# Antibody substitutions against a monooxygenase from Alphaproteobacteria

The target, a monooxygenase from Alphaproteobacteria: MGRVLAVVTYGLPEGTSREAAVQMFRDSIPRYMATEGLLRKNVLYREGLGGGAYLWESQEAAEAAYNPEWVAYMTEKYNQPPTVEFYEMPITMDREYDTVYDEGAVADAAE

The starting antibody Fv, with heavy (HC) and light (LC) chains each numbered sequentially: VH: QVQLQQSGPELVRPGVSVKISCKGSGYTSKYDSFHWVKQSHAESLEWIGVIFIRQGYTNYNQKFKDKATMTVDISSSTAYLELARLTSEDSAIYYCARPLPNTLILAYWGQGTLVTVSS VL: DIVMTQTPKFLLVSAGDKVTITCKASQSIVFFLTWYQQKPGQSPKLLIYYASNRHTGVPDRFTGSGYGTDFTFTISTVQAEDLAVYFCQQDFDTPMTFGGGTKVEIK

All structures and effects described here were predicted by computation, and none was measured experimentally.

## Candidate 1: LC Lys28, Leu32 and Ser94

Lysine in place of LC Ser28, leucine in place of LC Phe32 and serine in place of LC Thr94 were together predicted to boost binding. LC Lys28 traded a hydrogen bond to target Glu76 for a complementary charge beside it. LC Leu32 kept target Tyr73 but left Arg31. LC Ser94 formed a backbone-to-backbone hydrogen bond with target Asp27, while LC Met96 took over its packing against Pro30. No single substitution could be credited, and the trio became the incumbent.

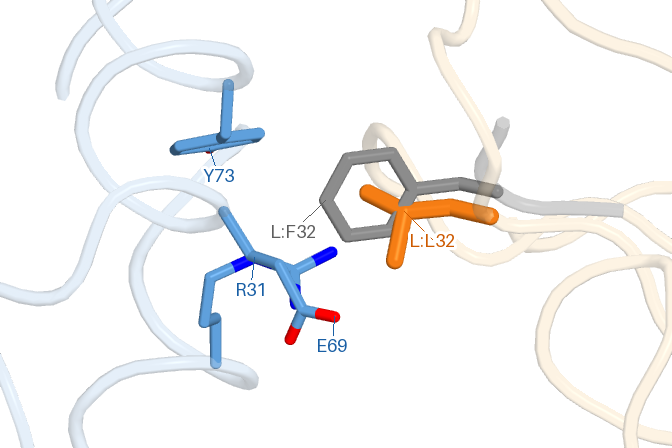
Leucine in place of LC Phe32 near target Arg31, Glu69 and Tyr73, with the old side chain gray, the new one orange and target residues blue. The close-ups each come from a single predicted structure, whose polar contacts are dashed; the discussion ignores those that don't recur across predictions.

## Candidate 2: HC Arg57 and LC Ser93

With arginine in place of HC Tyr57 and serine in place of LC Asp93, the predicted effect was strongly negative. The tyrosine had covered the target's hydrophobic Ile29 and Met33, and the aspartate had formed a salt bridge with its Lys77. The new complex could not be modelled reliably, so the cause remained uncertain.

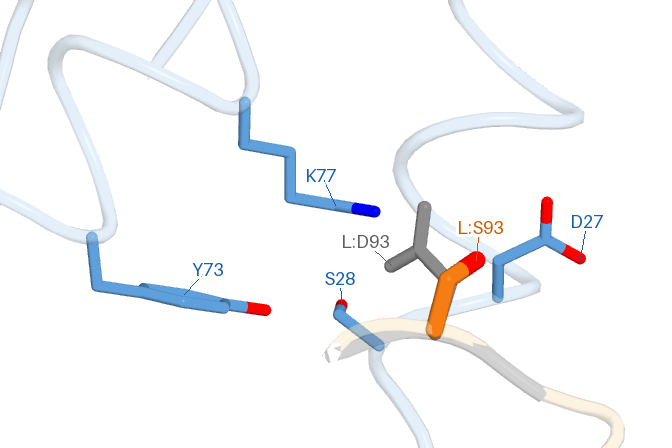
Serine in place of LC Asp93, with target Asp27, Tyr73 and Lys77.

## Candidate 3: HC Met52 and Met103

Methionines in place of HC Phe52 and HC Thr103 were expected to hurt. The phenylalanine had spanned target Pro30, Met33 and Ala34, whereas methionine missed Ala34, and HC Tyr57 slipped off Met33. HC position 103 stayed peripheral. A flexible chain may have covered this helical surface less well than a ring.

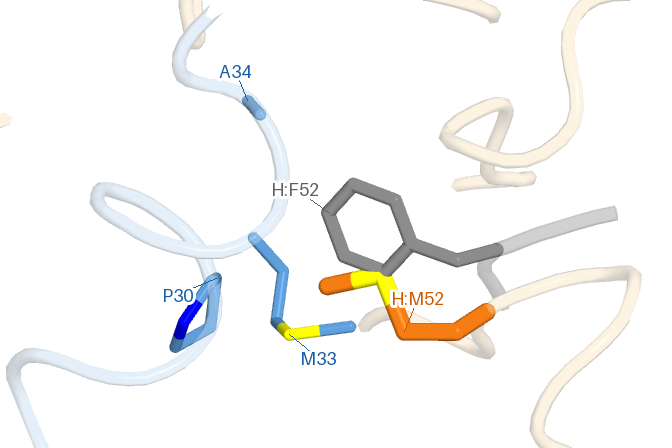
Methionine in place of HC Phe52, with target Pro30, Met33 and Ala34.

## Candidate 4: LC Ser28, Phe32 and Asn94

Serine in place of LC Lys28, phenylalanine in place of LC Leu32 and asparagine in place of LC Ser94 were computed to be unfavorable. The first two restored the starting residues, and the hydrogen bond to target Glu76 returned. LC Asn94, however, lacked the backbone bond to target Asp27, and LC Met96 left Pro30, suggesting a less snug CDR-L3.

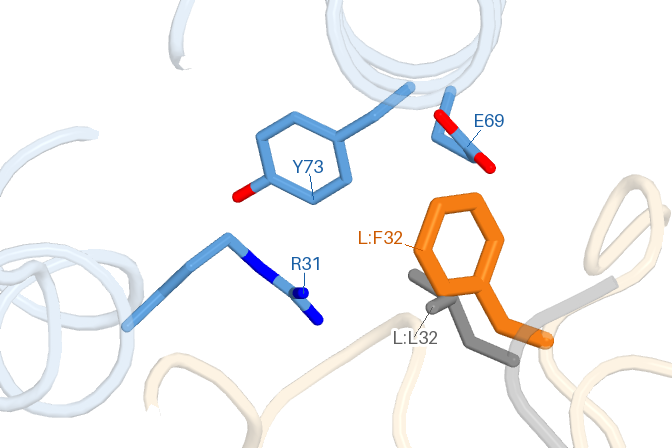
Phenylalanine in place of LC Leu32, with target Arg31, Glu69 and Tyr73.

## Candidate 5: LC Tyr93

Tyrosine in place of LC Asp93 was predicted to destabilize the complex. The salt bridge to target Lys77 vanished, the ring found no lasting partner, and neighboring LC Ser94 lost its bond to Asp27. The aspartate was apparently worth keeping despite lying near the like-charged target Asp27.

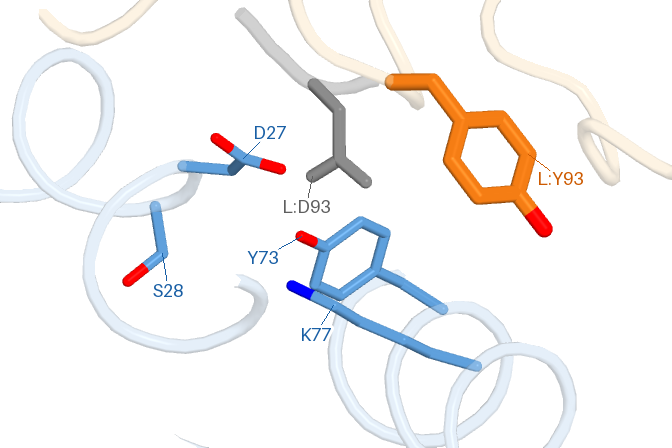
Tyrosine in place of LC Asp93, with target Asp27, Tyr73 and Lys77.

## Candidate 6: HC Val104 and LC Leu93

Valine in place of HC Leu104, with leucine in place of LC Asp93, was predicted to diminish binding sharply. The pair shortened a side chain that had rested on target Pro30 and Arg31 and removed the charge facing Lys77. No dependable binding geometry emerged to show which mattered more.

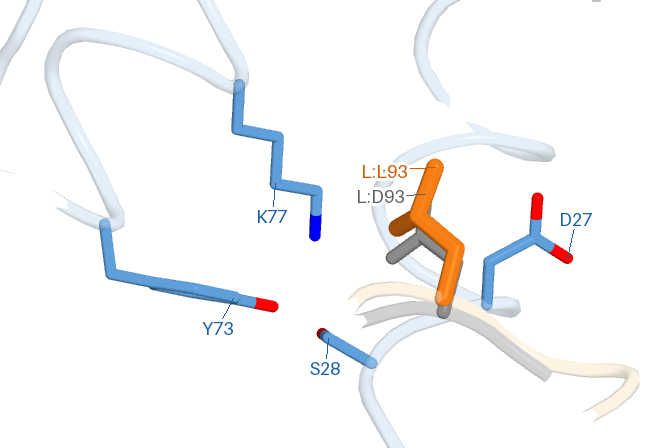
Leucine in place of LC Asp93, with target Asp27, Tyr73 and Lys77.

## Candidate 7: HC Ala99

Alanine in place of HC Pro99 was expected to help, and it joined the incumbent. Neither residue touched the target consistently, and HC Asn102 even lost a hydrogen bond to target Glu36. The contacts did not explain the gain, though removing proline's constraint may have relaxed CDR-H3.

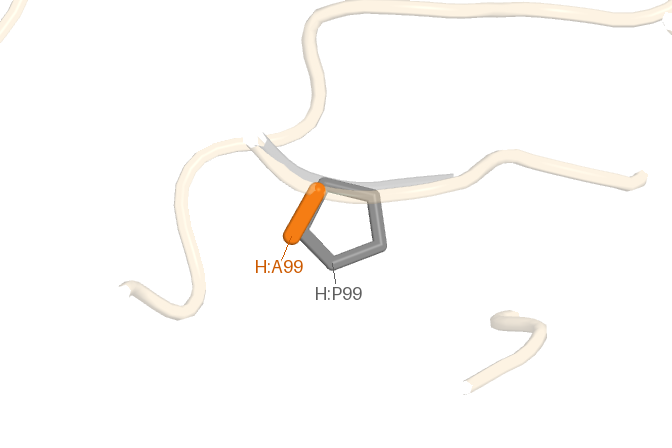
Alanine in place of HC Pro99, with no target residue close enough to draw.

## Candidate 8: LC Ser91

The predicted effect of serine in place of LC Asp91 was negative. The aspartate had held target Arg31 through a salt bridge and a hydrogen bond from its own backbone. Short, neutral serine only grazed the arginine, and LC Leu32 lost target Tyr73. Charge pairing appeared to anchor this region.

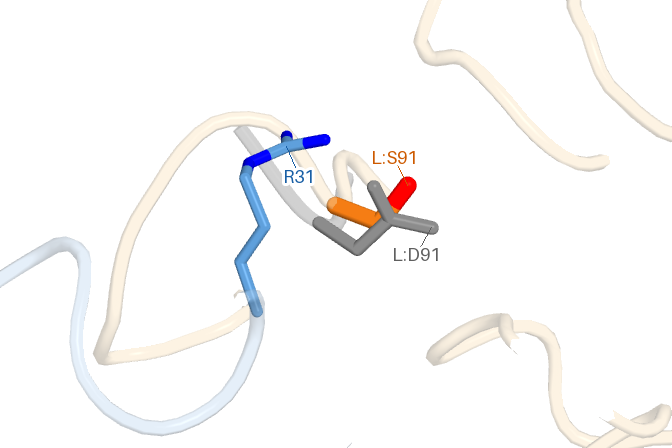
Serine in place of LC Asp91, with target Arg31.

## Candidate 9: HC Arg55 and Tyr59

Arginine in place of HC Gln55 and tyrosine in place of HC Asn59 were predicted to stabilize the complex, and both entered the incumbent. HC Arg55 gave up contact with target Met33. Where asparagine had reached only target Pro30, tyrosine lay against Arg26, Ile29 and Pro30 and hydrogen-bonded to the Arg26 backbone. LC Ser94 gained another bond to target Asp27. The ring's wider coverage was the likelier benefit, although it was not isolated.

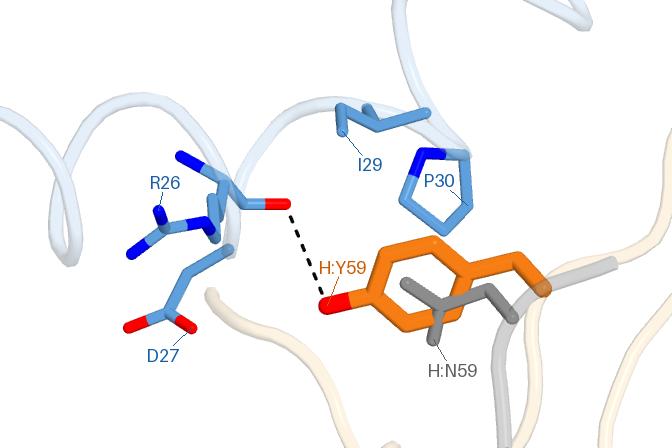
Tyrosine in place of HC Asn59, with target Arg26, Asp27, Ile29 and Pro30.

## Candidate 10: HC Thr29 and LC Gly31

Threonine in place of HC Ser29 and glycine in place of LC Phe31 left predicted binding about the same, and the incumbent stayed. HC position 29 still only brushed target Glu36. Glycine lost the ring's contact with target Glu69, but LC Val30 picked up Ala72 and Tyr73, perhaps compensating.

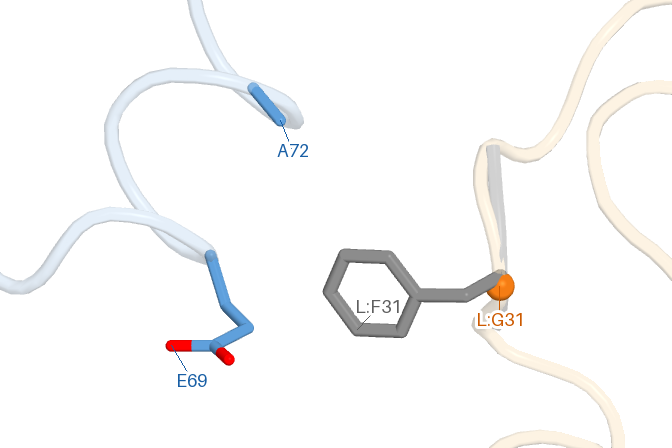
Glycine in place of LC Phe31, with target Glu69 and Ala72.

## Candidate 11: HC Val103 and Lys104

Valine in place of HC Thr103 and lysine in place of HC Leu104 were computed to be highly unfavorable. The valine made no stable contact. The lysine lost leucine's packing against target Pro30 and scarcely reached Arg31, while LC Asp91 lost both its bonds to that arginine. A positive charge beside target Arg31 plausibly disrupted the pairing.

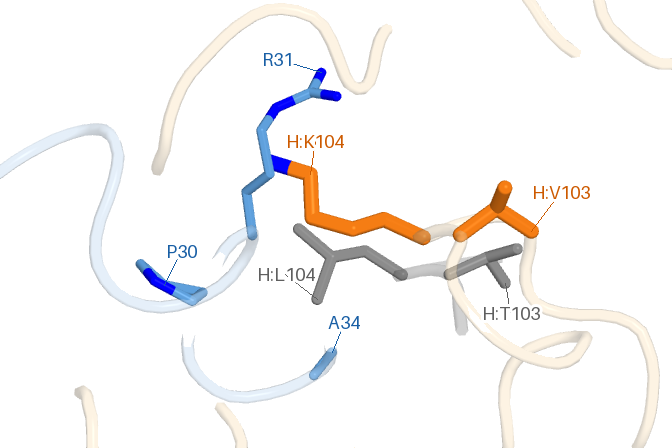
Valine in place of HC Thr103 and lysine in place of HC Leu104, with target Pro30, Arg31 and Ala34.

## Candidate 12: HC Tyr50, HC Trp52 and LC Leu31

Tyrosine in place of HC Val50, tryptophan in place of HC Phe52 and leucine in place of LC Phe31 were expected to hurt considerably. HC Tyr50 added target Met33 to its Pro30 contact, but HC Trp52 retained only Met33, and LC Leu31 left Glu69. Two enlarged neighbors may have crowded each other against the helix.

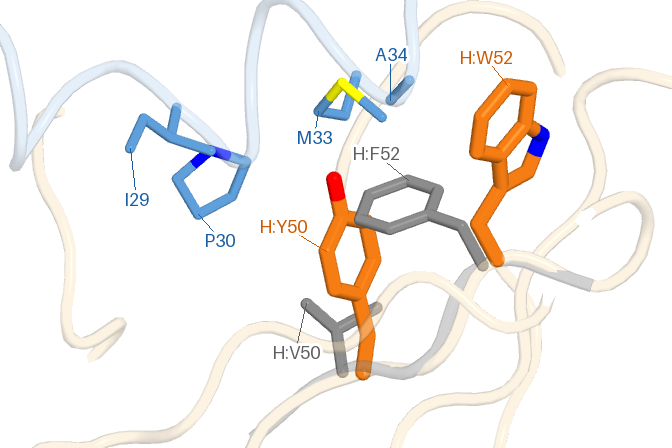
Tyrosine in place of HC Val50 and tryptophan in place of HC Phe52, with target Ile29, Pro30, Met33 and Ala34.

## Candidate 13: HC Met57, LC Phe50 and LC Lys94

Methionine in place of HC Tyr57, phenylalanine in place of LC Tyr50 and lysine in place of LC Ser94 were predicted to destabilize the complex severely. HC Met57 lost target Ile29 and barely met Met33. LC Lys94 kept only the backbone-to-backbone bond of serine's hydrogen bonds to target Asp27, and LC position 50 remained marginal. New contacts elsewhere apparently could not offset these losses.

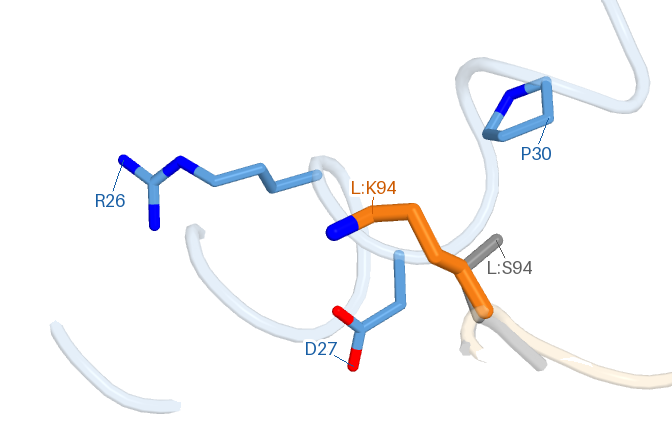
Lysine in place of LC Ser94, with target Arg26, Asp27 and Pro30.

## Candidate 14: HC Trp59 and LC Thr94

Tryptophan in place of HC Tyr59, with threonine in place of LC Ser94, was predicted to diminish binding. The tryptophan kept target Ile29 and Pro30 but lost Arg26. The threonine preserved the hydrogen bonds to target Asp27 yet no longer packed against it. Either change could have loosened the fit.

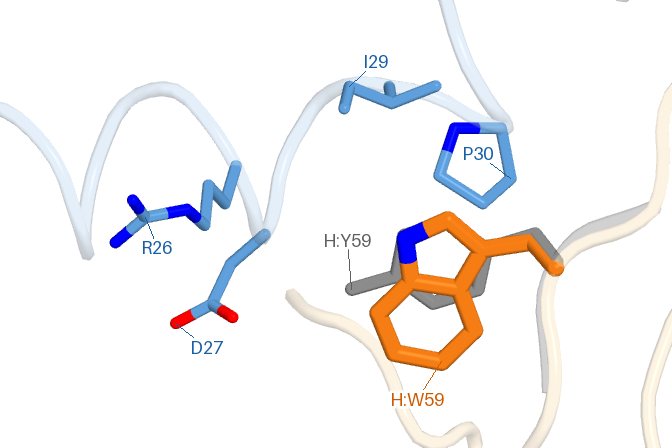
Tryptophan in place of HC Tyr59, with target Arg26, Asp27, Ile29 and Pro30.

## Candidate 15: HC Phe59, LC Asn28 and LC Ala94

Phenylalanine in place of HC Tyr59, asparagine in place of LC Lys28 and alanine in place of LC Ser94 were computed to be roughly neutral and were not kept. HC Phe59 lost target Arg26, while LC Asn28 gained a hydrogen bond to Glu76. LC Ala94 retained its packing and the backbone-to-backbone bond with target Asp27, suggesting that the serine hydroxyl was dispensable.

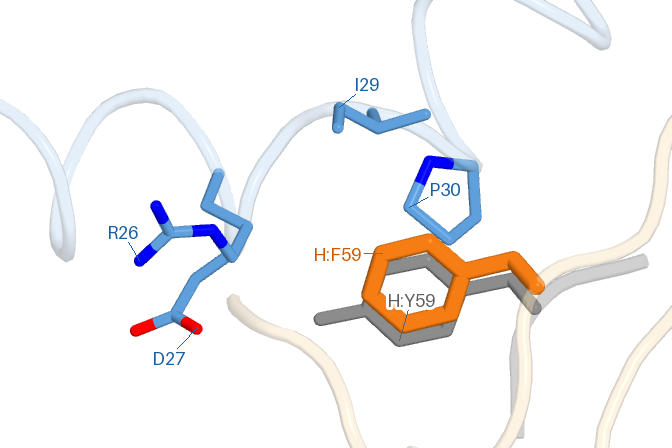
Phenylalanine in place of HC Tyr59, with target Arg26, Asp27, Ile29 and Pro30.

## Candidate 16: HC Trp59

Alone, tryptophan in place of HC Tyr59 had little predicted effect, leaving the incumbent unchanged. It covered target Ile29 and Pro30 and hydrogen-bonded to the Arg26 backbone, although LC Ser94 lost some contact with Asp27. This implicated LC Thr94, alone or combined with the tryptophan, in candidate 14's decline.

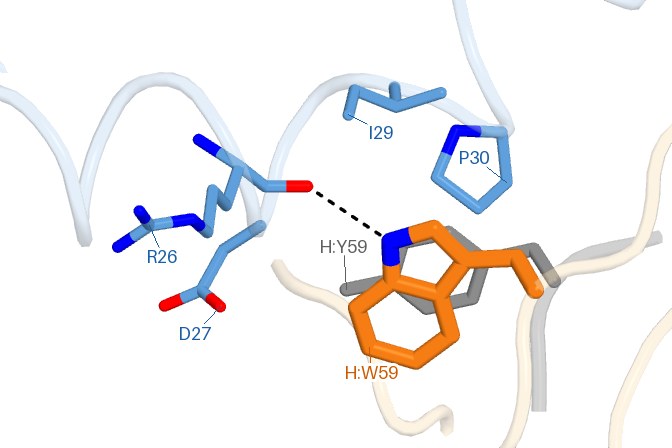
Tryptophan alone in place of HC Tyr59, with target Arg26, Asp27, Ile29 and Pro30.

## Candidate 17: HC Phe59

Phenylalanine in place of HC Tyr59 was expected neither to help nor to hurt, and it was not adopted. It preserved the packing against target Arg26, Ile29 and Pro30 without the hydrogen bond. The ring therefore seemed to matter more than the hydroxyl.

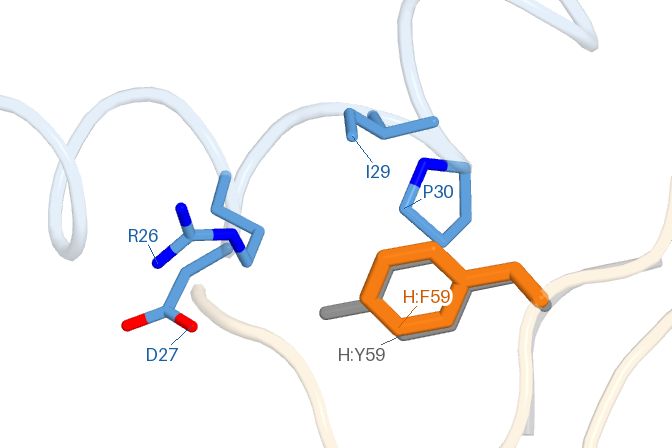
Phenylalanine alone in place of HC Tyr59, with target Arg26, Asp27, Ile29 and Pro30.

## The final design and what the predictions favored

Candidate 9 was the overall best, with a confidently modelled interface and far better predicted binding than the start. It carried HC Arg55, Tyr59 and Ala99, and LC Lys28, Leu32 and Ser94.

Final sequence: VH: QVQLQQSGPELVRPGVSVKISCKGSGYTSKYDSFHWVKQSHAESLEWIGVIFIRRGYTYYNQKFKDKATMTVDISSSTAYLELARLTSEDSAIYYCARALPNTLILAYWGQGTLVTVSS VL: DIVMTQTPKFLLVSAGDKVTITCKASQKIVFLLTWYQQKPGQSPKLLIYYASNRHTGVPDRFTGSGYGTDFTFTISTVQAEDLAVYFCQQDFDSPMTFGGGTKVEIK

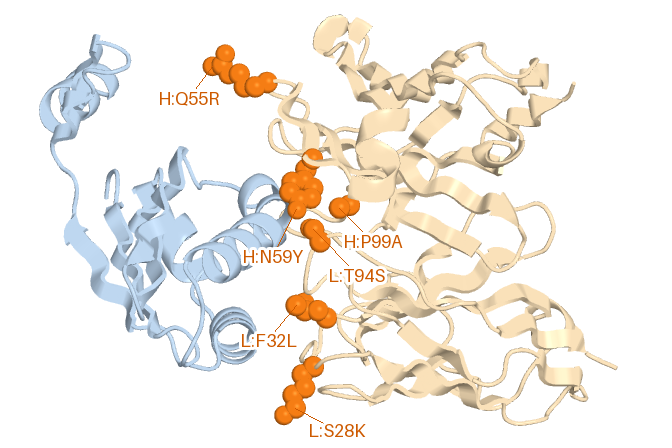
The final complex, with the target pale blue, the binder pale orange and side chains that differ from the start as orange spheres.

The predictions favored hydrophobic coverage of the target's helical Ile29, Pro30, Met33 and Ala34 by HC Val50, Phe52, Tyr57 and Leu104, although replacements there were tried only in combinations. HC position 59 suited an aromatic ring, with tyrosine, phenylalanine and tryptophan comparable, and alanine was preferred to proline at HC 99.

On the light chain, they favored aspartates at 91 and 93, paired with target Arg31 and Lys77, and a small residue at 94 whose backbone could bond to target Asp27. LC Leu32 and Phe92 covered target Tyr73, while LC positions 28 and 31 seemed more tolerant.

The changes to avoid, by these predictions, were removing either aspartate, placing positive charge beside target Arg31, enlarging HC 50 and 52 together, and giving up the rings at HC 52 and 57.